# Mutations in a helical minibinder against an MmcQ/YjbR family protein

The target was a bacterial DNA-binding protein of the MmcQ/YjbR family. Its binding site combined several strand residues with loops rich in aromatic and lysine side chains.

Target sequence: MKRSDVEKYIKEKFDILGEQIFPKYPKFSVFRHKNNKKWFALLMQLSASKLGLESDEMIEVLNLKCSPDLAMVLVDERQIFKAYHMNKKHWISINLNSKISQKTVFNLIEESFSLSK

Starting minibinder, 77 residues: MTAEERKFEEKFGELISILNKFPKLSKEEKNAFIKEFRAFAKAVEESGLYDNESMKDQFEFLMNIIKDEIKKFLKSQ

Co-folded model of the target and the binder:
Amino acid sequence: MKRSDVEKYIKEKFDILGEQIFPKYPKFSVFRHKNNKKWFALLMQLSASKLGLESDEMIEVLNLKCSPDLAMVLVDERQIFKAYHMNKKHWISINLNSKISQKTVFNLIEESFSLSK
Amino acid sequence: MTAEERKFEEKFGELISILNKFPKLSKEEKNAFIKEFRAFAKAVEESGLYDNESMKDQFEFLMNIIKDEIKKFLKSQ
Repeated sequence: MKRSDVEKYIKEKFDILGEQIFPKYPKFSVFRHKNNKKWFALLMQLSASKLGLESDEMIEVLNLKCSPDLAMVLVDERQIFKAYHMNKKHWISINLNSKISQKTVFNLIEESFSLSK
Repeated sequence: MTAEERKFEEKFGELISILNKFPKLSKEEKNAFIKEFRAFAKAVEESGLYDNESMKDQFEFLMNIIKDEIKKFLKSQ
């Protein structure tokens, strides 16, 4: 799954564009609610080793807010990981270069959007 | 917008600016920044800004990115 698929879905579903607020990391894109500015999604390009994988390939990673109970069930250290640089009880990291289905990713985006409201 | 939200945005902007400058700082400047950063992070945690969930998520991410840059510098010493 490509980052552009995520960007397109969020724009079509919520009318929200990503924001590049980190000049040092131009590939980092933050998605926030218009009314309260809460973050609900963060796209990043990272070395796979940052998620604990045994590779240094650059991958696309999506951080999403998730309920603690669901996060505990979803984390498999292959497609879905404990959150990179965010609270690991309430956030997950998705390897978009994995075989994770688009339907699963889009459902998780909607859940994150709802939880951040 | 609350006064605390305004303070958070100011502090957030300051940290982003420092993140951009850090690789270009001298060794002495980097060491001084690390001391100031640790004091600043403690002050922010004590200010109650960390109690706002949205500010907490944003601040935690930024702090971790800055910590990564500091770790790279310290390992190179």

On the target, the strands contributed Arg32, Leu42, Met44 and Trp91 to the site. The loops supplied Ile21 through Tyr25, Phe28, Lys37 through Trp39, and Tyr84 through Asn87. The binder faced this surface with helices 1 and 3.

All structures and effects on binding were computed with a predictive model, and none was measured. Each trial made one mutation in the current lead, the best design up to that point, and was judged against it.

## 1. S54G

Ser54, on binder helix 3, rested against target Lys38. Replacing it with glycine left predicted binding essentially unchanged, and the mutation was not kept. Gly54 only grazed Lys38, while binder Asp57 gained a salt bridge to target Lys65. Either the serine contact was worth little or the new ion pair offset its loss.

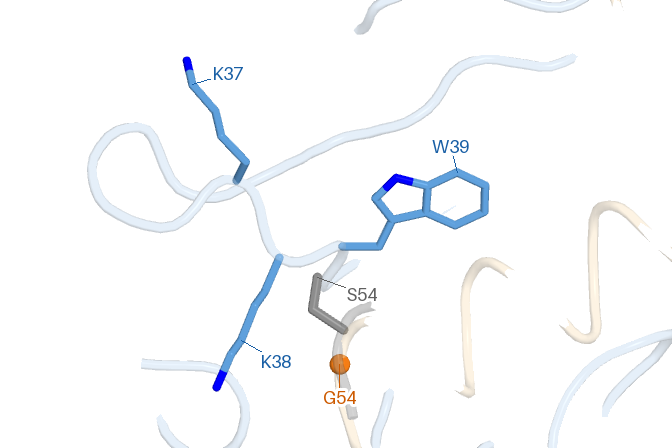
S54G near target Lys37, Lys38 and Trp39, with the old side chain in gray, the new residue in orange and target residues in blue. Each close-up shows one of several predicted models, with close polar atoms joined by dashes; only those that persist from model to model count as bonds in the text.

## 2. D57V

Asp57 of binder helix 3 lay against target Trp91 and formed a hydrogen bond with it. The valine variant was a poorer predicted binder and was set aside. Val57 touched target Trp39 and Trp91, but its side chain could not hydrogen-bond. The added nonpolar contact apparently did not repay the loss of the polar one.

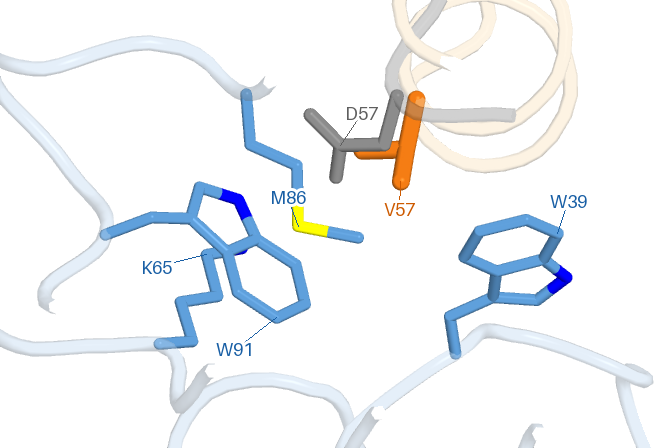
D57V with target Trp39, Lys65, Met86 and Trp91.

## 3. E69F

Farther along helix 3, binder Glu69 ran alongside target Lys24, formed a salt bridge with it and hydrogen-bonded to target Tyr25. With phenylalanine there, computed binding went down sharply, so glutamate stayed. The variant could not be placed reliably on the target, leaving its contacts unknown. The likely cause was removal of a carboxylate that had satisfied both a lysine amine and a tyrosine hydroxyl.

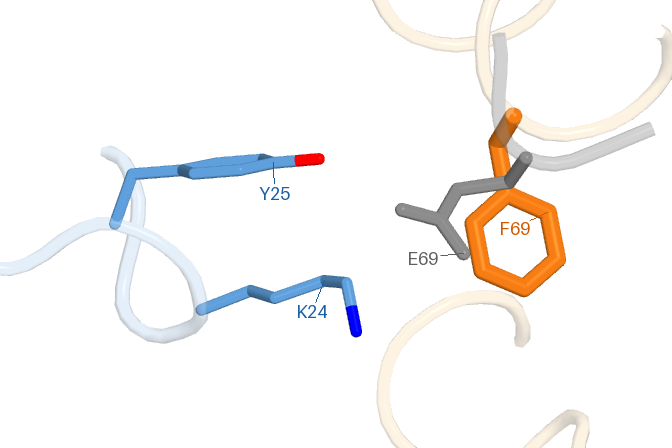
E69F superimposed on the earlier design's pose, beside target Lys24 and Tyr25.

## 4. I65L

Binder Ile65, on helix 3, contacted target Tyr25 and His85. Predicted binding was stronger with leucine, and this variant became the current lead. Leu65 kept Tyr25 and exchanged His85 for target Phe22 and Phe28, while binder Gln58 gained a hydrogen bond to target Trp39. Leucine has the same volume as isoleucine but branches farther from the backbone, which probably fitted it better to this aromatic cluster. Its greater helix propensity may also have helped.

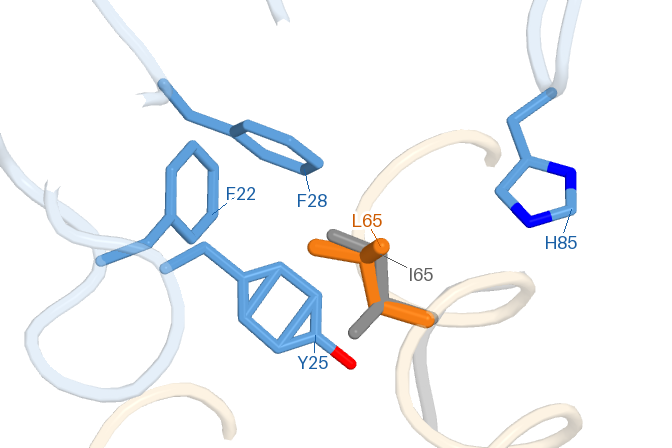
I65L among target Phe22, Tyr25, Phe28 and His85.

## 5. I16W

On binder helix 1, Ile16 sat against target Phe22. The tryptophan variant underperformed in silico and was dropped. Trp16 retained Phe22, reached target Pro23 and hydrogen-bonded to the backbone of target Ile21. These added contacts did not explain the decline, although the bulky indole may have been hard to accommodate beside the loop.

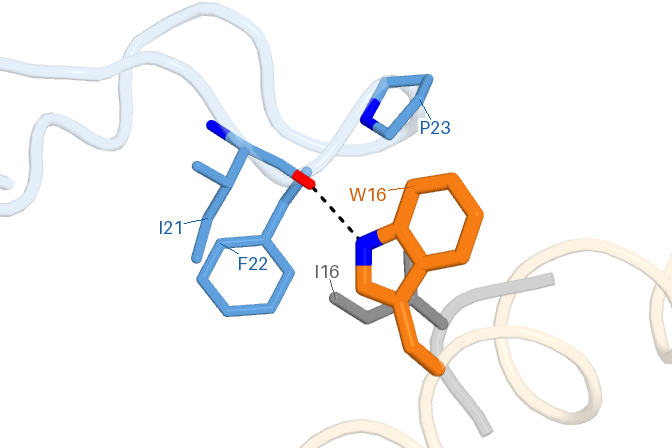
I16W next to target Ile21, Phe22 and Pro23.

## 6. K72E

Lys72, late in binder helix 3, had no persistent contact with the target. Reversing its charge was predicted to be tolerated, without a gain, and the current lead stood. Glu72 likewise found no partner, and binder Asp68 lost a hydrogen bond to target Tyr84. Neither that bond nor the charge at position 72 seemed decisive.

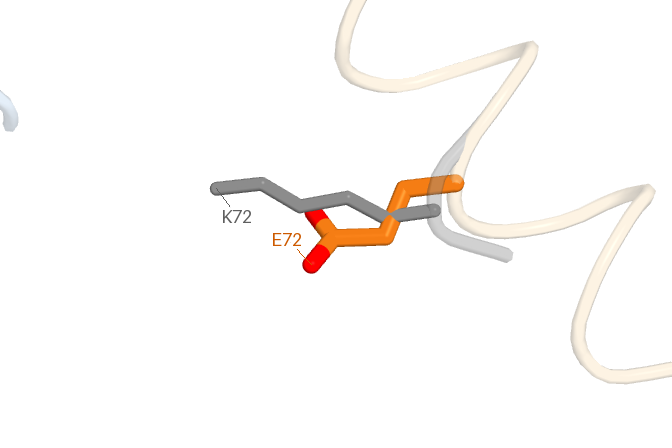
K72E, with no target residue close enough to be drawn.

## 7. N64H

Binder Asn64, on helix 3, touched target His85 and hydrogen-bonded to its backbone. Computed binding held about level with histidine, and the mutation was not carried forward. His64 stayed against His85 without the hydrogen bond. Target Trp39 also lost its contact with binder Phe12 and its hydrogen bond with binder Gln58. These interactions may have been minor, or the imidazole's packing may have compensated for them.

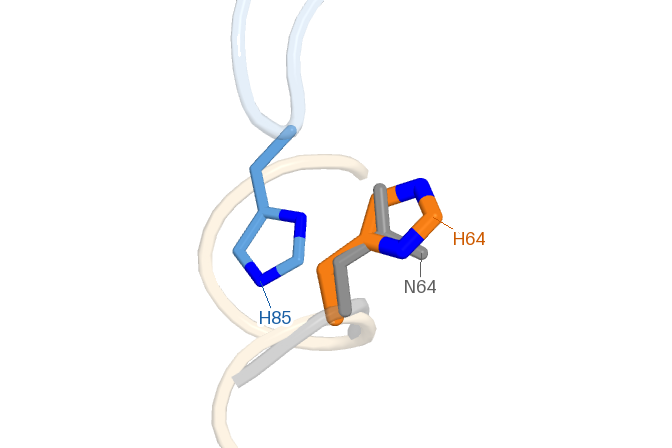
N64H beside target His85.

## 8. F33K

Phe33 lay on binder helix 2 and made no lasting contact with the target. The lysine variant outperformed the current lead in silico and replaced it, adding F33K to I65L. Lys33 did not engage the target either, so the contacts offered no explanation. An indirect effect on the binder's fold or surface was possible, as lysine suits helices and solvent exposure.

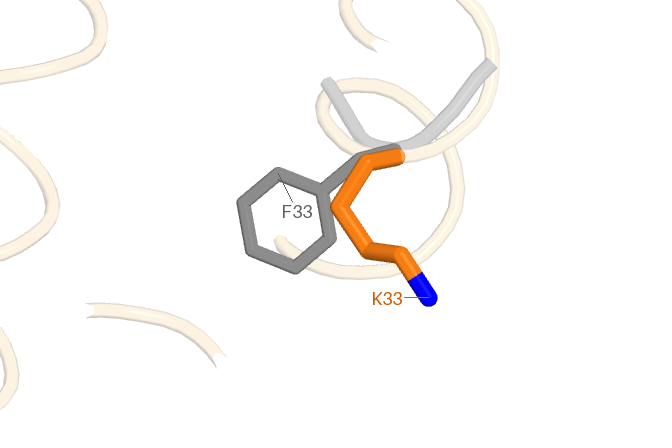
F33K, with no target residue within drawing range.

## 9. F61E

Phe61, in the middle of binder helix 3, was surrounded by target Phe22, Phe28, Trp39, Leu42, Met44, His85 and Met86. Mutation to glutamate was predicted to be severely damaging and was rejected. No dependable bound arrangement emerged for the variant. Losing the ring probably left this largely hydrophobic pocket unfilled, and burying a carboxylate there would have carried a further cost.

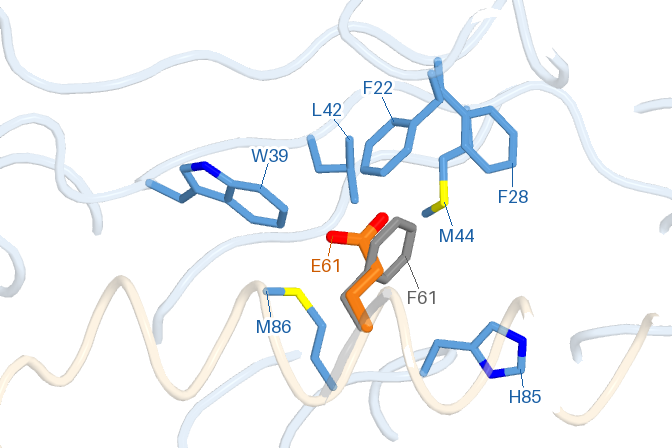
F61E overlaid on the earlier design's pose, with target residues including Phe22, Phe28, Trp39, Leu42 and Met44.

## 10. L65F

The leucine introduced at binder position 65 contacted target Phe22, Tyr25 and Phe28. Predicted binding was far weaker with phenylalanine, and leucine was retained. Phe65 still met Tyr25 and Phe28 but no longer Phe22, and binder Asn20 lost contact with target Pro23. The larger, rigid ring may have shifted the binder against this loop. With leucine ahead of both isoleucine and phenylalanine, the position appeared to select for shape as well as hydrophobicity.

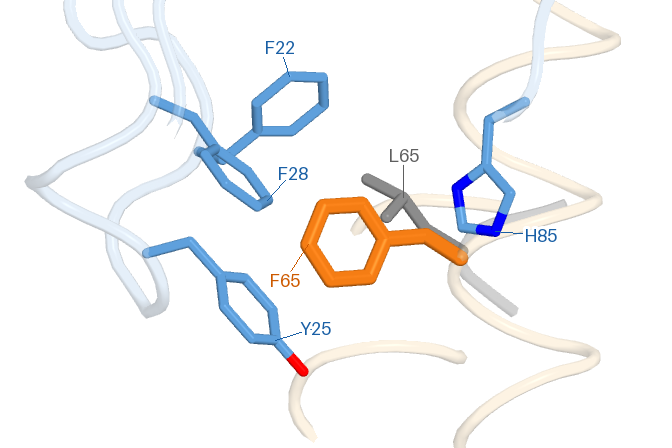
L65F with target Phe22, Tyr25, Phe28 and His85.

## 11. T2S

Thr2, in the binder's N-terminal loop, had no regular partner on the target. Serine made no appreciable difference to computed binding and was not adopted. Ser2 also stayed out of the interface, where the loss of a methyl group would be expected to matter little so close to a chain end.

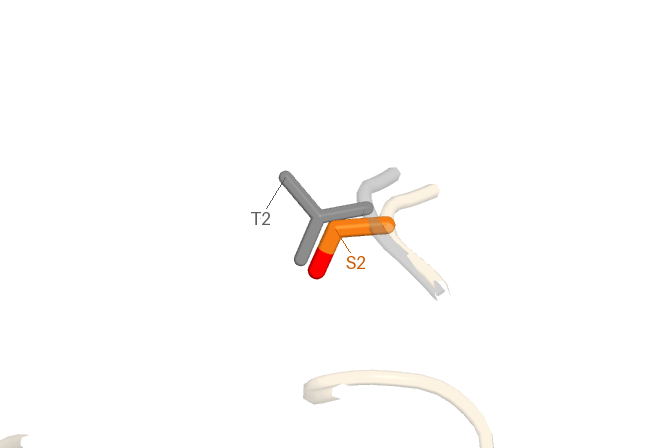
T2S, with no target residue near enough to show.

## 12. Q58D

Gln58 of binder helix 3 lay against target Trp39. The aspartate variant was a much poorer predicted binder and was discarded. Asp58 both touched Trp39 and hydrogen-bonded to it, so the contacts alone did not account for the drop. A shorter, charged side chain may have been costly to shield from water beside the indole, and aspartate also favors helices less than glutamine does.

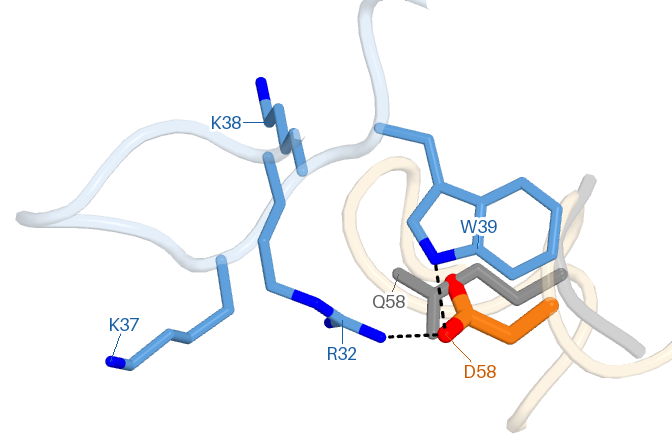
Q58D near target Arg32, Lys37, Lys38 and Trp39.

## 13. E53V

Near the start of helix 3, binder Glu53 formed a salt bridge with target Lys65. Computed binding went down with valine, and the current lead was unchanged. Val53 made no consistent target contact. In addition, binder Phe12 parted from target Ile21, and binder Leu62 from target Phe22. The ion pair may therefore have helped to seat the binder as a whole.

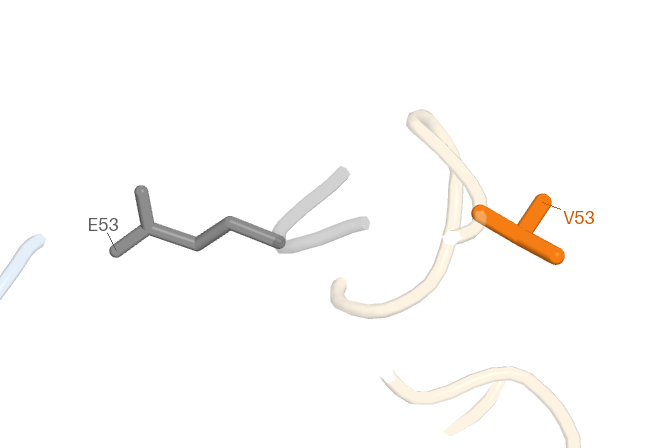
E53V, with the earlier binder superimposed on the new pose and no target residue close enough to be drawn.

## 14. F61S

This mutation placed serine at binder position 61, where phenylalanine occupied the pocket lined by target Phe28, Trp39, Leu42, Met44 and their neighbors. The variant underperformed by a wide margin in silico and was not kept. Its placement on the target was too uncertain for contacts to be assigned. Because a small neutral residue, like glutamate, caused a large drop, loss of the bulky nonpolar ring was the likely common cause.

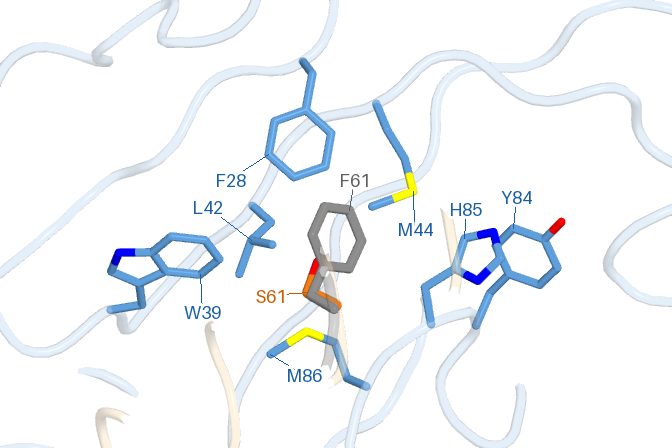
F61S with target Phe28, Trp39, Leu42, Met44, Tyr84, His85 and Met86.

## 15. F40L

Phe40, on binder helix 2, had no sustained contact with the target. Leucine was predicted to be advantageous, and F40L joined I65L and F33K in the current lead. Leu40 also remained off the interface, and binder Phe12 lost its contact with target Trp39. The contacts did not explain the gain, but a smaller side chain may have let the binder's helices settle together differently.

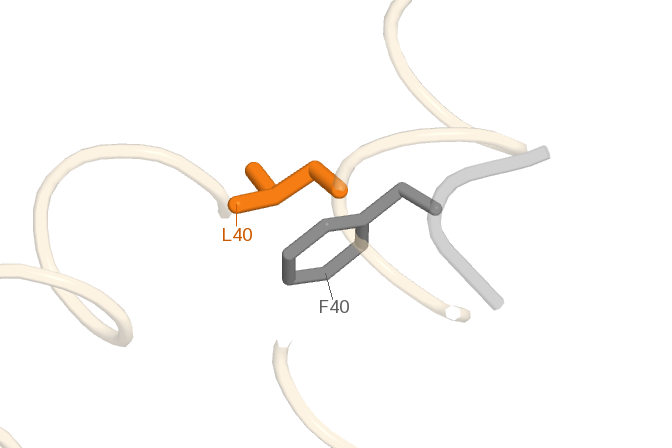
F40L, with no target residue in drawing range.

## 16. L62K

Leu62 of binder helix 3 leaned on target Phe22. With lysine in its place, predicted binding was much weaker, so leucine remained. Lys62 touched target Phe22 and Trp39. Binder Gln58 moved its hydrogen bond from Trp39 to the backbone of target Lys37, and binder Leu65 picked up target His85. On binder helix 1, Phe12 and Leu19 lost their respective contacts with target Ile21 and Tyr25. A charged amine in this nonpolar setting was probably poorly solvated and disturbed the packing around it.

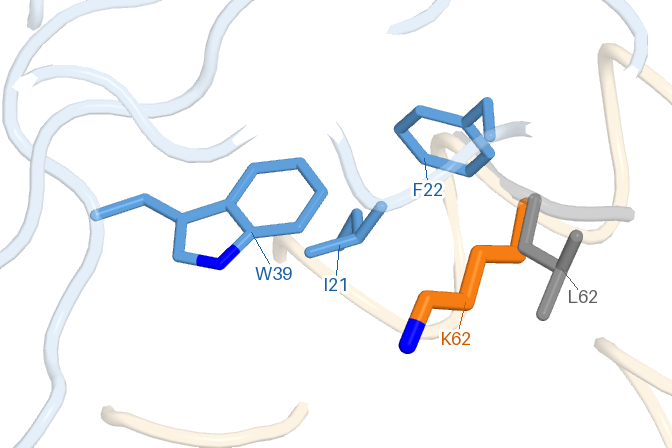
L62K beside target Ile21, Phe22 and Trp39.

## The best design and the target's preferences

The best design came from trial 15 and carried F33K, F40L and I65L. It was a far better predicted binder than the starting design, and its interface was modelled with confidence.

Final sequence: MTAEERKFEEKFGELISILNKFPKLSKEEKNAKIKEFRALAKAVEESGLYDNESMKDQFEFLMNLIKDEIKKFLKSQ

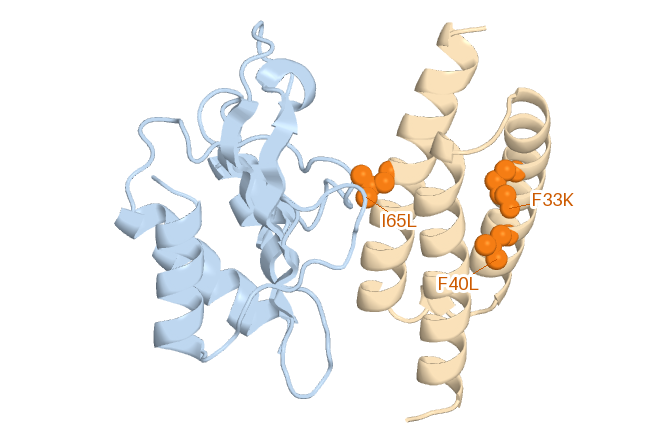
The whole final complex, with the target in pale blue, the binder in pale orange and the side chains that differ from the start as orange spheres.

The predictions favored a hydrophobic center on binder helix 3. Phe61 filled the main pocket, Leu62 covered target Phe22, and Leu65 fitted among target Phe22, Tyr25 and Phe28. Binder helix 1 extended this surface through Phe12, Ile16 and Leu19, with isoleucine preferred to tryptophan at position 16.

Around that center, the predictions favored matched polar side chains. Binder Glu69 paired with target Lys24 and Tyr25, binder Asp57 with target Trp91, and binder Gln58 with target Trp39. Glutamate was also preferred to valine at binder position 53, although its salt bridge was not among the final contacts. Binder positions 2, 54, 64 and 72 tolerated the one replacement tried at each. On helix 2, Lys33 and Leu40 each improved predicted binding over phenylalanine without directly engaging the target.

The changes to avoid in the binder, by these predictions, were a charged or small polar residue at 61, lysine at 62, aspartate at 58, a bulky aromatic ring at 16 or 65, and nonpolar replacements for the acids at 53, 57 and especially 69.